Biochemist: The target is a virion structural protein, with this sequence: MATNFKNIIAKDVGTQRVAVYTTPAATSTTIIGMNIANLTGSMVDCSVEIGDEASNIGFLVKDMPIAPNSSMKPIGKGEKIVLDATNVLYVTSNQTDSLDVILSIVEIV

The starting antibody Fv, numbered sequentially along each chain, is: VH: EVQLVESGGGLVQPGGSLRLSCAASGFTFSDYSIHWVRQAPGKGLEWVASINPYTGYTSYADSVKGRFTISADTSKNTAYLQMNSLRAEDTAVYYCARAYLTTEPGKEPGYYLDYWGQGTLVTVSS VL: DIQMTQSPSSLSASVGDRVTITCRASQSIYDNLAWYQQKPGKAPKLLIYSASTLQSGVPSRFSGSRSGTDFTLTISSLQPEDFATYYCQQGYYHSPPYTFGQGTKVEIK

Predicted starting complex, target first:
């Protein structure tokens, strides 16, 4: 059993859904933190989804407004969100090239 | 070295059943999905079923859904394909293969079959 | 289900020839295409995954490319050991069944 601390950077997320992170097989991932920055001078809506291999997909946030030149953290203080083996974390924006995502995780293998 | 060894093939009558085994060695069994792929004599490859041994998730081709059941026993590093209600069109060499899941950040994940067994022949005829 | 249309079904070529095999997906699979080589009486062997990444131990004369839903396997200078049948397979995680193309038999001219 090994514990790996990692970050993931997804730049310029736009209207095409981005698979920010996929949990490797036989790995349990816990999200330590997630920050989503609006790179624009306009309000941008952000969606964050988690999906599994069976295509059960749920929204952590859906169409959440982020103020111009601001950021939001979709995971609350003290919350623990598990990404089980092969789960995918998706981010989508309503505007082209509008979001930067920084995801901090711990993987237990 | 990674090895996958199929067994359990043979001759069976239509409507009969067979259970194929895929014994795995040389890798951590629960780290990979196992796929079954078949090839009828003189024909191309046909994907049949897959199992994720860690989560237990299974998936089937429409042609076998309801008739075949894939399973895994992680204590024995073995996957199984239970084939029921066999038909003549199920006649094929059955391969098991190890599937690697791509996890590159920012890219949609996918499977590819990096190691294959030797195959076991199933013949369904009267 | 995603249909994989592979062409040609067969071709004849001489040692040293450049050989090109194509595969078209009926819908987007992103880069999730693999190429396999199969010789008579043998199991398939992985050549290329993720559309263009060469598997370890595969000679550099093999290459893969993608344009949208069109995928190409190229053998830059055909060798005697390359006479075989080649298959593409889509492996997009959310779209089982993970279907194969019909195969391309490469024969000596």
């Amino acid at each position: 059993m090994a514990t790996n601390f990692k970050n993931i950077i997804a730049k310029d997320v736009g209207t095409q859904r981005v698979a920010v992170y996929t949990t490797p097989a036989a790995t349990s991932t816990t999200i330590i933190g997630m920050n989503i920055a609006n790179l624009t001078g306009s309000m941008v809506d952000c969606s964050v989804e988690i999906g599994d291999e069976a295509s059960n997909i749920g929204f952590l946030v859906k169409d959440m407004p982020i103020a111009p030149n601001s950021s939001m953290k979709p995971i609350g203080k003290g919350e623990k969100i598990v990404l089980d083996a092969t789960n995918v974390l998706y981010v989508t924006s309503n505007q082209t090239d509008s979001l930067d995502v920084i995801l901090s995780i711990v993987e237990i293998v | 070295e990674v090895q996958l060894v199929e067994s359990g093939g043979g001759l069976v009558q239509p409507g009969g059943s067979l259970r194929l085994s895929c014994a795995a060695s040389g890798f951590t069994f629960s780290d990979y999905s196992i796929h079954w792929v078949r090839q009828a004599p003189g024909k191309g490859l046909e994907w049949v079923a897959s199992i994720n041994p860690y989560t237990g998730y299974t998936s089937y081709a429409d042609s076998v859904k309801g008739r075949f059941t894939i399973s895994a026993d992680t204590s024995k590093n073995t996957a199984y394909l239970q084939m029921n209600s066999l038909r003549a069109e199920d006649t094929a060499v059955y391969y098991c293969a190890r599937a690697y899941l791509t996890t590159e950040p920012g890219k949609e994940p996918g499977y590819y079959l990096d190691y294959w067994g030797q195959g076991t022949l199933v013949t369904v005829s009267s | 289900d995603i249909q994989m249309t592979q062409s040609p079904s067969s071709l004849s070529a001489s040692v040293g020839d450049r050989v090109t095999i194509t595969c078209r997906a009926s819908q987007s699979i992103y880069d999730n295409l693999a190429w396999y080589q199969q010789k008579p009486g043998k199991a398939p062997k992985l050549l290329i995954y993720s559309a263009s990444t060469l598997q370890s131990g595969v000679p550099s004369r093999f290459s893969g490319s993608r344009s949208g839903t069109d995928f190409t396997l190229t053998i830059s200078s055909l060798q005697p050991e390359d006479f075989a049948t080649y298959y593409c397979q889509q492996g997009y995680y959310h779209s089982p069944p993970y279907t194969f193309g019909q195969g391309t038999k490469v024969e000596i001219k």

Structural biologist: Every structure here, and every gain, loss or tie, is computed rather than measured.

Biochemist: The first variant is heavy-chain Y57F + light-chain Y93F. Tyr57 rests against target Glu53 and Ala54. Tyr93 contacts target Glu53, Thr86 and Val88, hydrogen-bonding to the first two. Is predicted binding worse?

Structural biologist: No, it is better, and this becomes the template. Both phenylalanines keep the packing, while position 93 loses its hydrogen bonds. The rings apparently matter more than the hydroxyls, though neither substitution is tested alone.

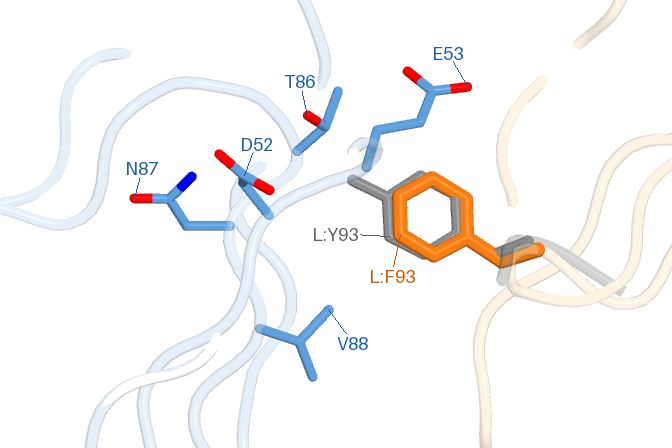
Light-chain Y93F near target Glu53, Thr86 and Val88, with the old side chain gray, the new one orange and target residues blue. Each close-up shows one of several predicted models, with close polar atoms joined by dashes; the text goes by what most predictions agree on, which may be fewer bonds.

Biochemist: Heavy-chain Tyr54 lies against target Ala26 and Ala85, while Thr102 grazes target Thr22. After heavy-chain Y54S + T102V, is the binder predicted to attach better?

Structural biologist: No, less well. Neither new residue holds a steady contact. Serine is probably too short to cover the alanines.

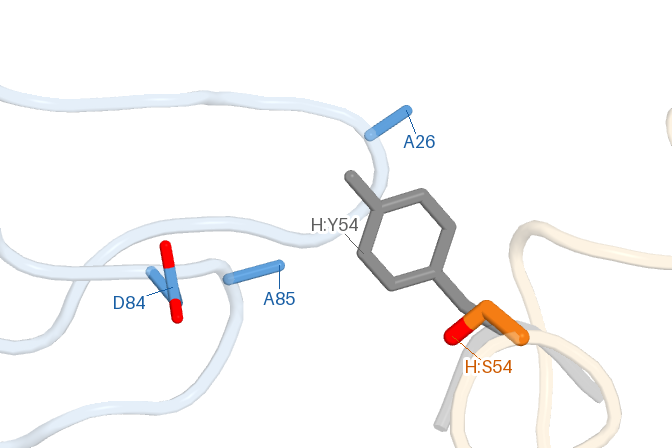
Heavy-chain Y54S near target Ala26 and Ala85.

Biochemist: Take heavy-chain G106Y + E108S, in CDR-H3. Gly106 makes a backbone hydrogen bond with target Ala19. Glu108 forms a salt bridge with target Arg17 and touches Tyr90. Is this a worse binder in the model?

Structural biologist: Yes, far worse. Tyr106 keeps the backbone bond, packs against target Ile9 and Ala10, and hydrogen-bonds to Ile9's backbone. But Ser108 loses the salt bridge, and heavy-chain Pro109 leaves target Thr22. Those losses may outweigh the additions.

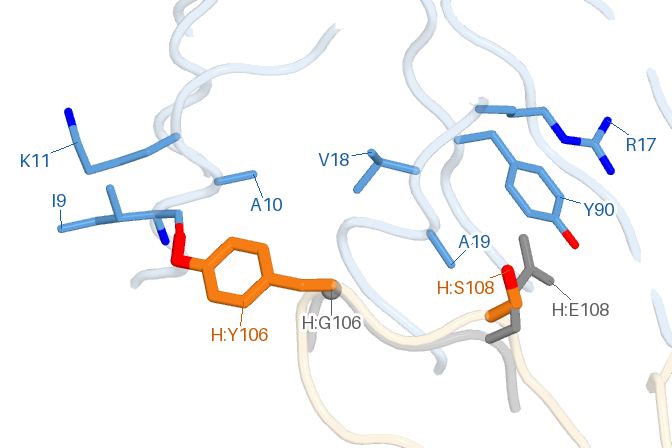
Heavy-chain G106Y + E108S near target Ile9, Ala10, Arg17 and Ala19.

Biochemist: Heavy-chain Phe57 covers target Glu53 and Ala54, and Thr103 meets target Thr22. Is predicted binding better with heavy-chain F57M + T103I?

Structural biologist: No, far worse. The complex is too uncertain to read contacts from, so the cause is unclear.

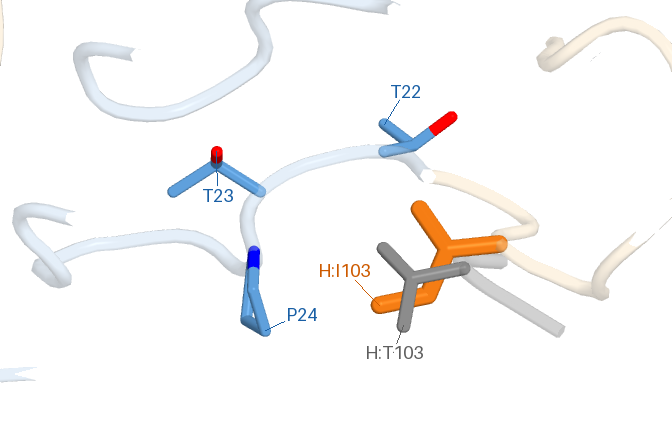
Heavy-chain T103I near target Thr22 and Pro24.

Biochemist: Consider heavy-chain N52R + F57Y + L101M with light-chain H94R. Asn52 hydrogen-bonds to target Glu53, Phe57 sits on Glu53 and Ala54, Leu101 touches Thr86, and His94 hydrogen-bonds to Tyr90. Should we expect improvement?

Structural biologist: Yes, improvement is expected, and this becomes the template. Arg52 forms a salt bridge with target Glu53 and touches Thr86, which light-chain Phe93 leaves. Arg94 keeps the Tyr90 bond, adds one to target Asp52's backbone, and lies along Glu53, Ser55, Ile57 and Tyr90. Tyr57 and Met101 preserve the earlier packing. Long, positive side chains plausibly suit this acidic loop, despite target Arg17's like charge near Arg94, but no substitution can be singled out.

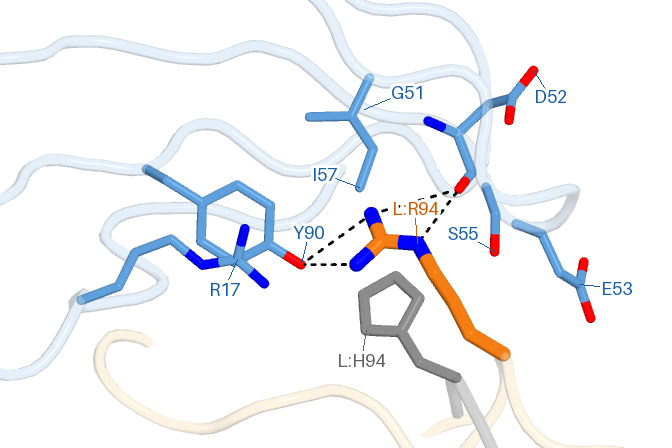
Light-chain H94R near target Arg17, Asp52, Glu53 and Tyr90.

Biochemist: Heavy-chain Tyr57 contacts target Glu53 and Ala54, and Pro109 sits against target Thr22 and Val88. What happens to predicted affinity with heavy-chain Y57H + P109I?

Structural biologist: It falls sharply, and no reliable pose emerges. Proline may hold CDR-H3 in shape, or the smaller, more polar histidine may cover the target less well.

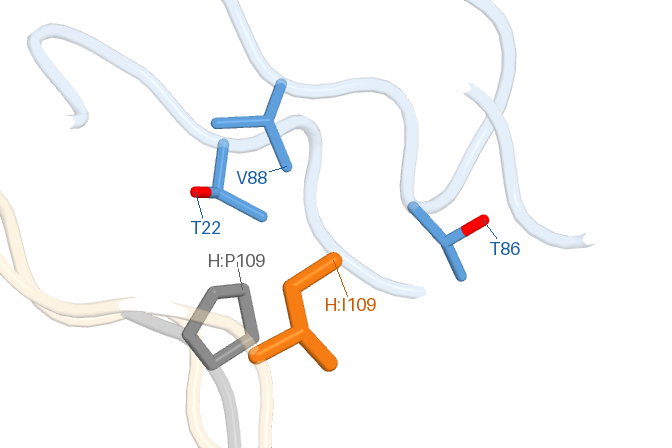
Heavy-chain P109I near target Thr22 and Val88.

Biochemist: Now heavy-chain E108D + P109D with light-chain F93Y + R94H. Glu108 engages target Arg17 and Tyr90, Pro109 and Phe93 flank target Val88, and Arg94 runs along the acidic loop. Is this predicted to bind worse than the template?

Structural biologist: Yes, far worse, with no trustworthy placement. Aspartate might fall short of Arg17 from position 108, and at 109 it would bring charge to a greasy contact. The reversions could contribute too.

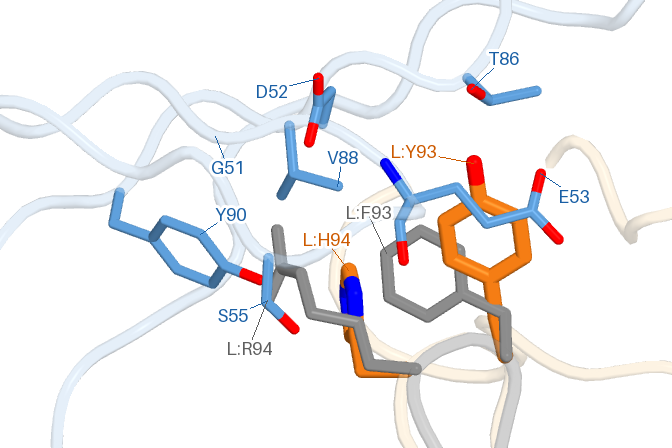
Light-chain R94H + F93Y, laid onto the template's pose, near target Glu53, Val88 and Tyr90.

Biochemist: Heavy-chain Thr103 touches target Thr22. Light-chain Phe93 contacts target Glu53 and Val88, while Tyr92 and Tyr98 only brush target Tyr90 and Glu53, respectively. After heavy-chain T103Y with light-chain Y92L + F93G + Y98N, is modelled attachment better?

Structural biologist: No, much poorer, and the binding mode is unresolved. Stripping these rings from CDR-L3 could remove both packing and loop support, while tyrosine might crowd position 103.

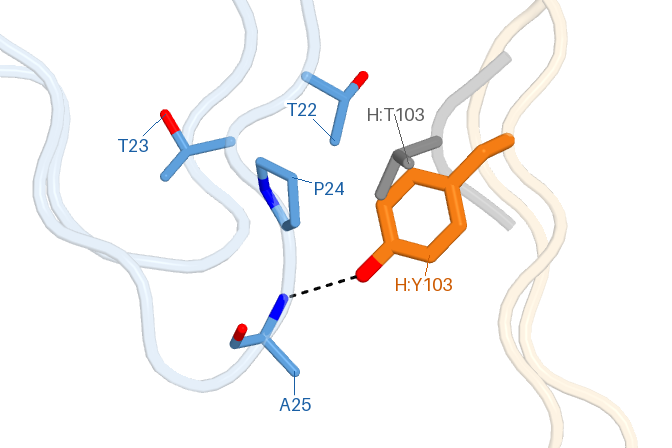
Heavy-chain T103Y near target Thr22 and Pro24.

Biochemist: Heavy-chain Ser30 skims target Ala25 and Ala26, and Gly106 has only its backbone bond to target Ala19. Is heavy-chain S30K + G106F a worse binder by prediction?

Structural biologist: No, it is predicted to bind better and becomes the template. Phe106 keeps that bond and settles against target Ile8, Ile9, Ala10, Val18 and Val20. Lys30 hardly reaches Ala26, so covering this hydrophobic patch is the likelier explanation, though the substitutions come together.

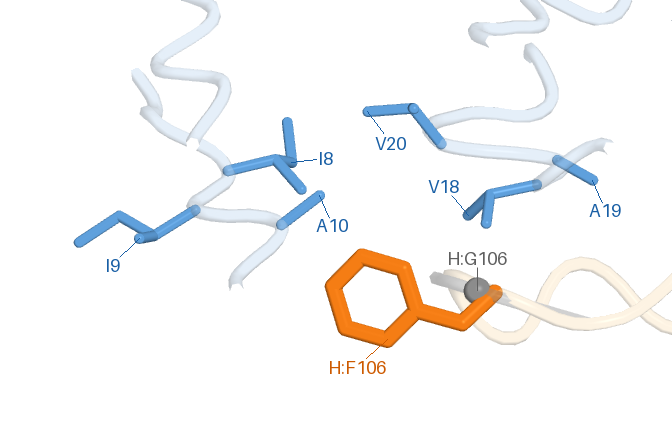
Heavy-chain G106F near target Ile8, Ile9, Ala10, Val18 and Val20.

Biochemist: Heavy-chain Met101 leans on target Thr86, and light-chain Phe93 on target Glu53 and Val88. Is computed binding better with heavy-chain M101D + light-chain F93Y?

Structural biologist: No, far worse, without a dependable pose. Aspartate may be costly to bury where leucine and methionine both fit, but the restored hydroxyl could share the blame.

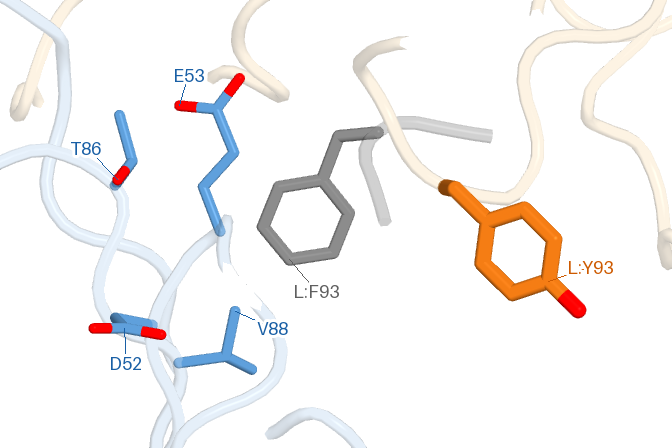
Light-chain F93Y, laid onto the template's pose, near target Glu53, Thr86 and Val88.

Biochemist: Take heavy-chain T103Y + P109D with light-chain R94S + Y98G. Thr103 now touches target Thr22 and Pro24, and Pro109 meets Thr22 and Val88. Arg94 spans the acidic loop, while Tyr98 grazes target Glu53. Should we expect improvement?

Structural biologist: No, expect a steep decline, with the pose again in doubt. Serine lacks arginine's reach and charge, and both heavy-chain substitutions recur from earlier poor variants, so several causes are plausible.

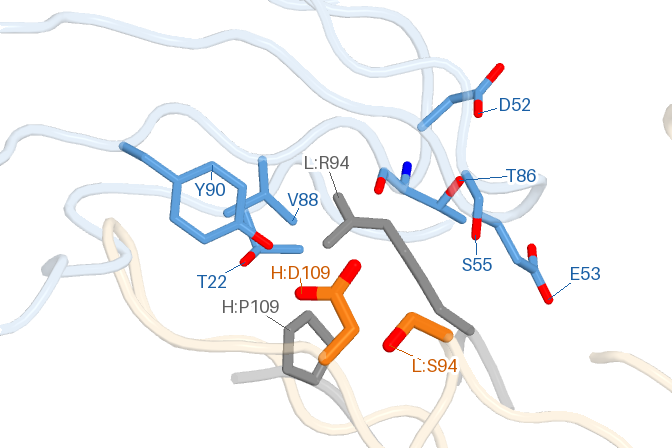
Light-chain R94S and heavy-chain P109D, laid onto the template's pose, near target Thr22, Glu53 and Val88.

Biochemist: Heavy-chain Phe106 covers the hydrophobic patch, and light-chain Tyr98 sits at the edge of target Glu53. What happens to predicted affinity with heavy-chain F106P + light-chain Y98R?

Structural biologist: It falls. Pro106 retains a backbone bond with target Ala19 but uncovers the patch, and Arg98 finds no stable partner. The lost packing probably explains the drop.

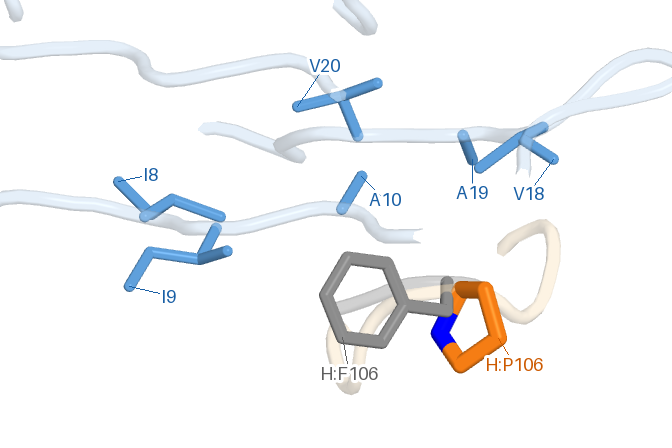
Heavy-chain F106P near target Ile8, Ala10, Ala19 and Val20.

Biochemist: Consider heavy-chain F106Y + Y111R with light-chain Y30F + R94Y. Phe106 occupies the patch, Tyr111 hydrogen-bonds to target Glu53, Tyr30 brushes target Arg17, and Arg94 bonds to target Asp52 and Tyr90. Is predicted binding worse than the template's?

Structural biologist: Yes, far worse. Tyr106 keeps most of the patch but loses target Val20, Arg111 forms a salt bridge with Glu53, and Phe30 has no steady contact. Tyr94 shifts toward target Thr86 and Val88, giving up Ser55, Ile57 and Tyr90. Heavy-chain Pro109 also leaves Val88. The new salt bridge apparently cannot offset these losses.

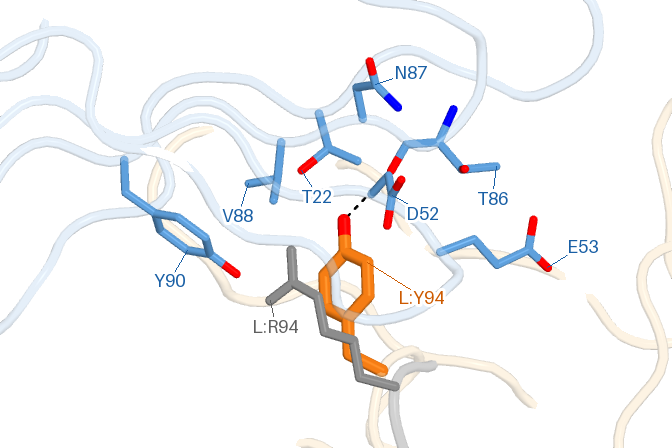
Light-chain R94Y near target Asp52, Glu53, Thr86 and Val88.

Biochemist: Heavy-chain Tyr100 has no steady target contact, Met101 touches target Thr86, and Phe106 covers the patch. Light-chain Arg94 follows the acidic loop. After heavy-chain Y100F + M101L + F106G with light-chain R94H, is attachment predicted to be better?

Structural biologist: No, much weaker. Phe100 stays clear of the target and Leu101 still touches Thr86. Gly106 keeps only its backbone bond, and His94 only hydrogen-bonds to target Ser55 and Tyr90. Reduced packing at 106 and 94 is the likely cost.

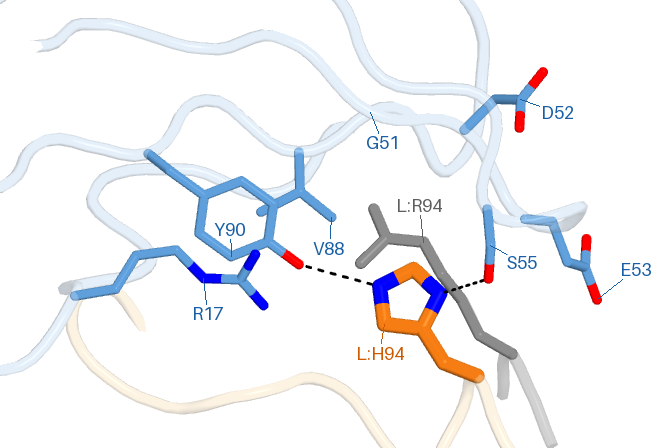
Light-chain R94H near target Asp52, Ser55 and Tyr90.

Biochemist: Which design is best overall?

Structural biologist: The template carrying heavy-chain S30K + N52R + L101M + G106F and light-chain Y93F + H94R. It is predicted to bind far better than the start, with a confidently modelled interface: VH: EVQLVESGGGLVQPGGSLRLSCAASGFTFKDYSIHWVRQAPGKGLEWVASIRPYTGYTSYADSVKGRFTISADTSKNTAYLQMNSLRAEDTAVYYCARAYMTTEPFKEPGYYLDYWGQGTLVTVSS VL: DIQMTQSPSSLSASVGDRVTITCRASQSIYDNLAWYQQKPGKAPKLLIYSASTLQSGVPSRFSGSRSGTDFTLTISSLQPEDFATYYCQQGYFRSPPYTFGQGTKVEIK

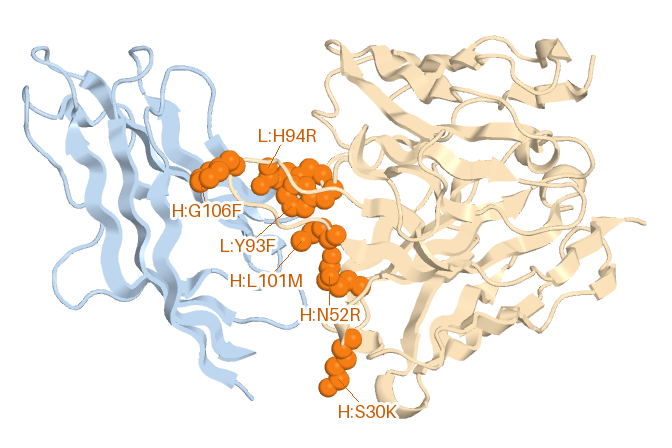
The whole final complex, with the target pale blue, the binder pale orange and side chains that differ from the start as orange spheres.

Biochemist: What does this target want from a binder?

Structural biologist: The predictions favor phenylalanine at heavy-chain 106, covering the target's hydrophobic strands while its backbone pairs with Ala19. Around target Glu53, they favor arginines at heavy-chain 52 and light-chain 94, with aromatic rings at heavy-chain 57 and 111 and light-chain 93. Heavy-chain Glu108 complements target Arg17, while Met101, Thr103 and Pro109 provide uncharged packing against target Thr86, Thr22 and Val88.

They disfavor shrinking heavy-chain 54, 106 or 108, placing aspartate at 101 or 109, enlarging 103, and replacing light-chain Arg94. These preferences all come from combined substitutions, so each remains an inference.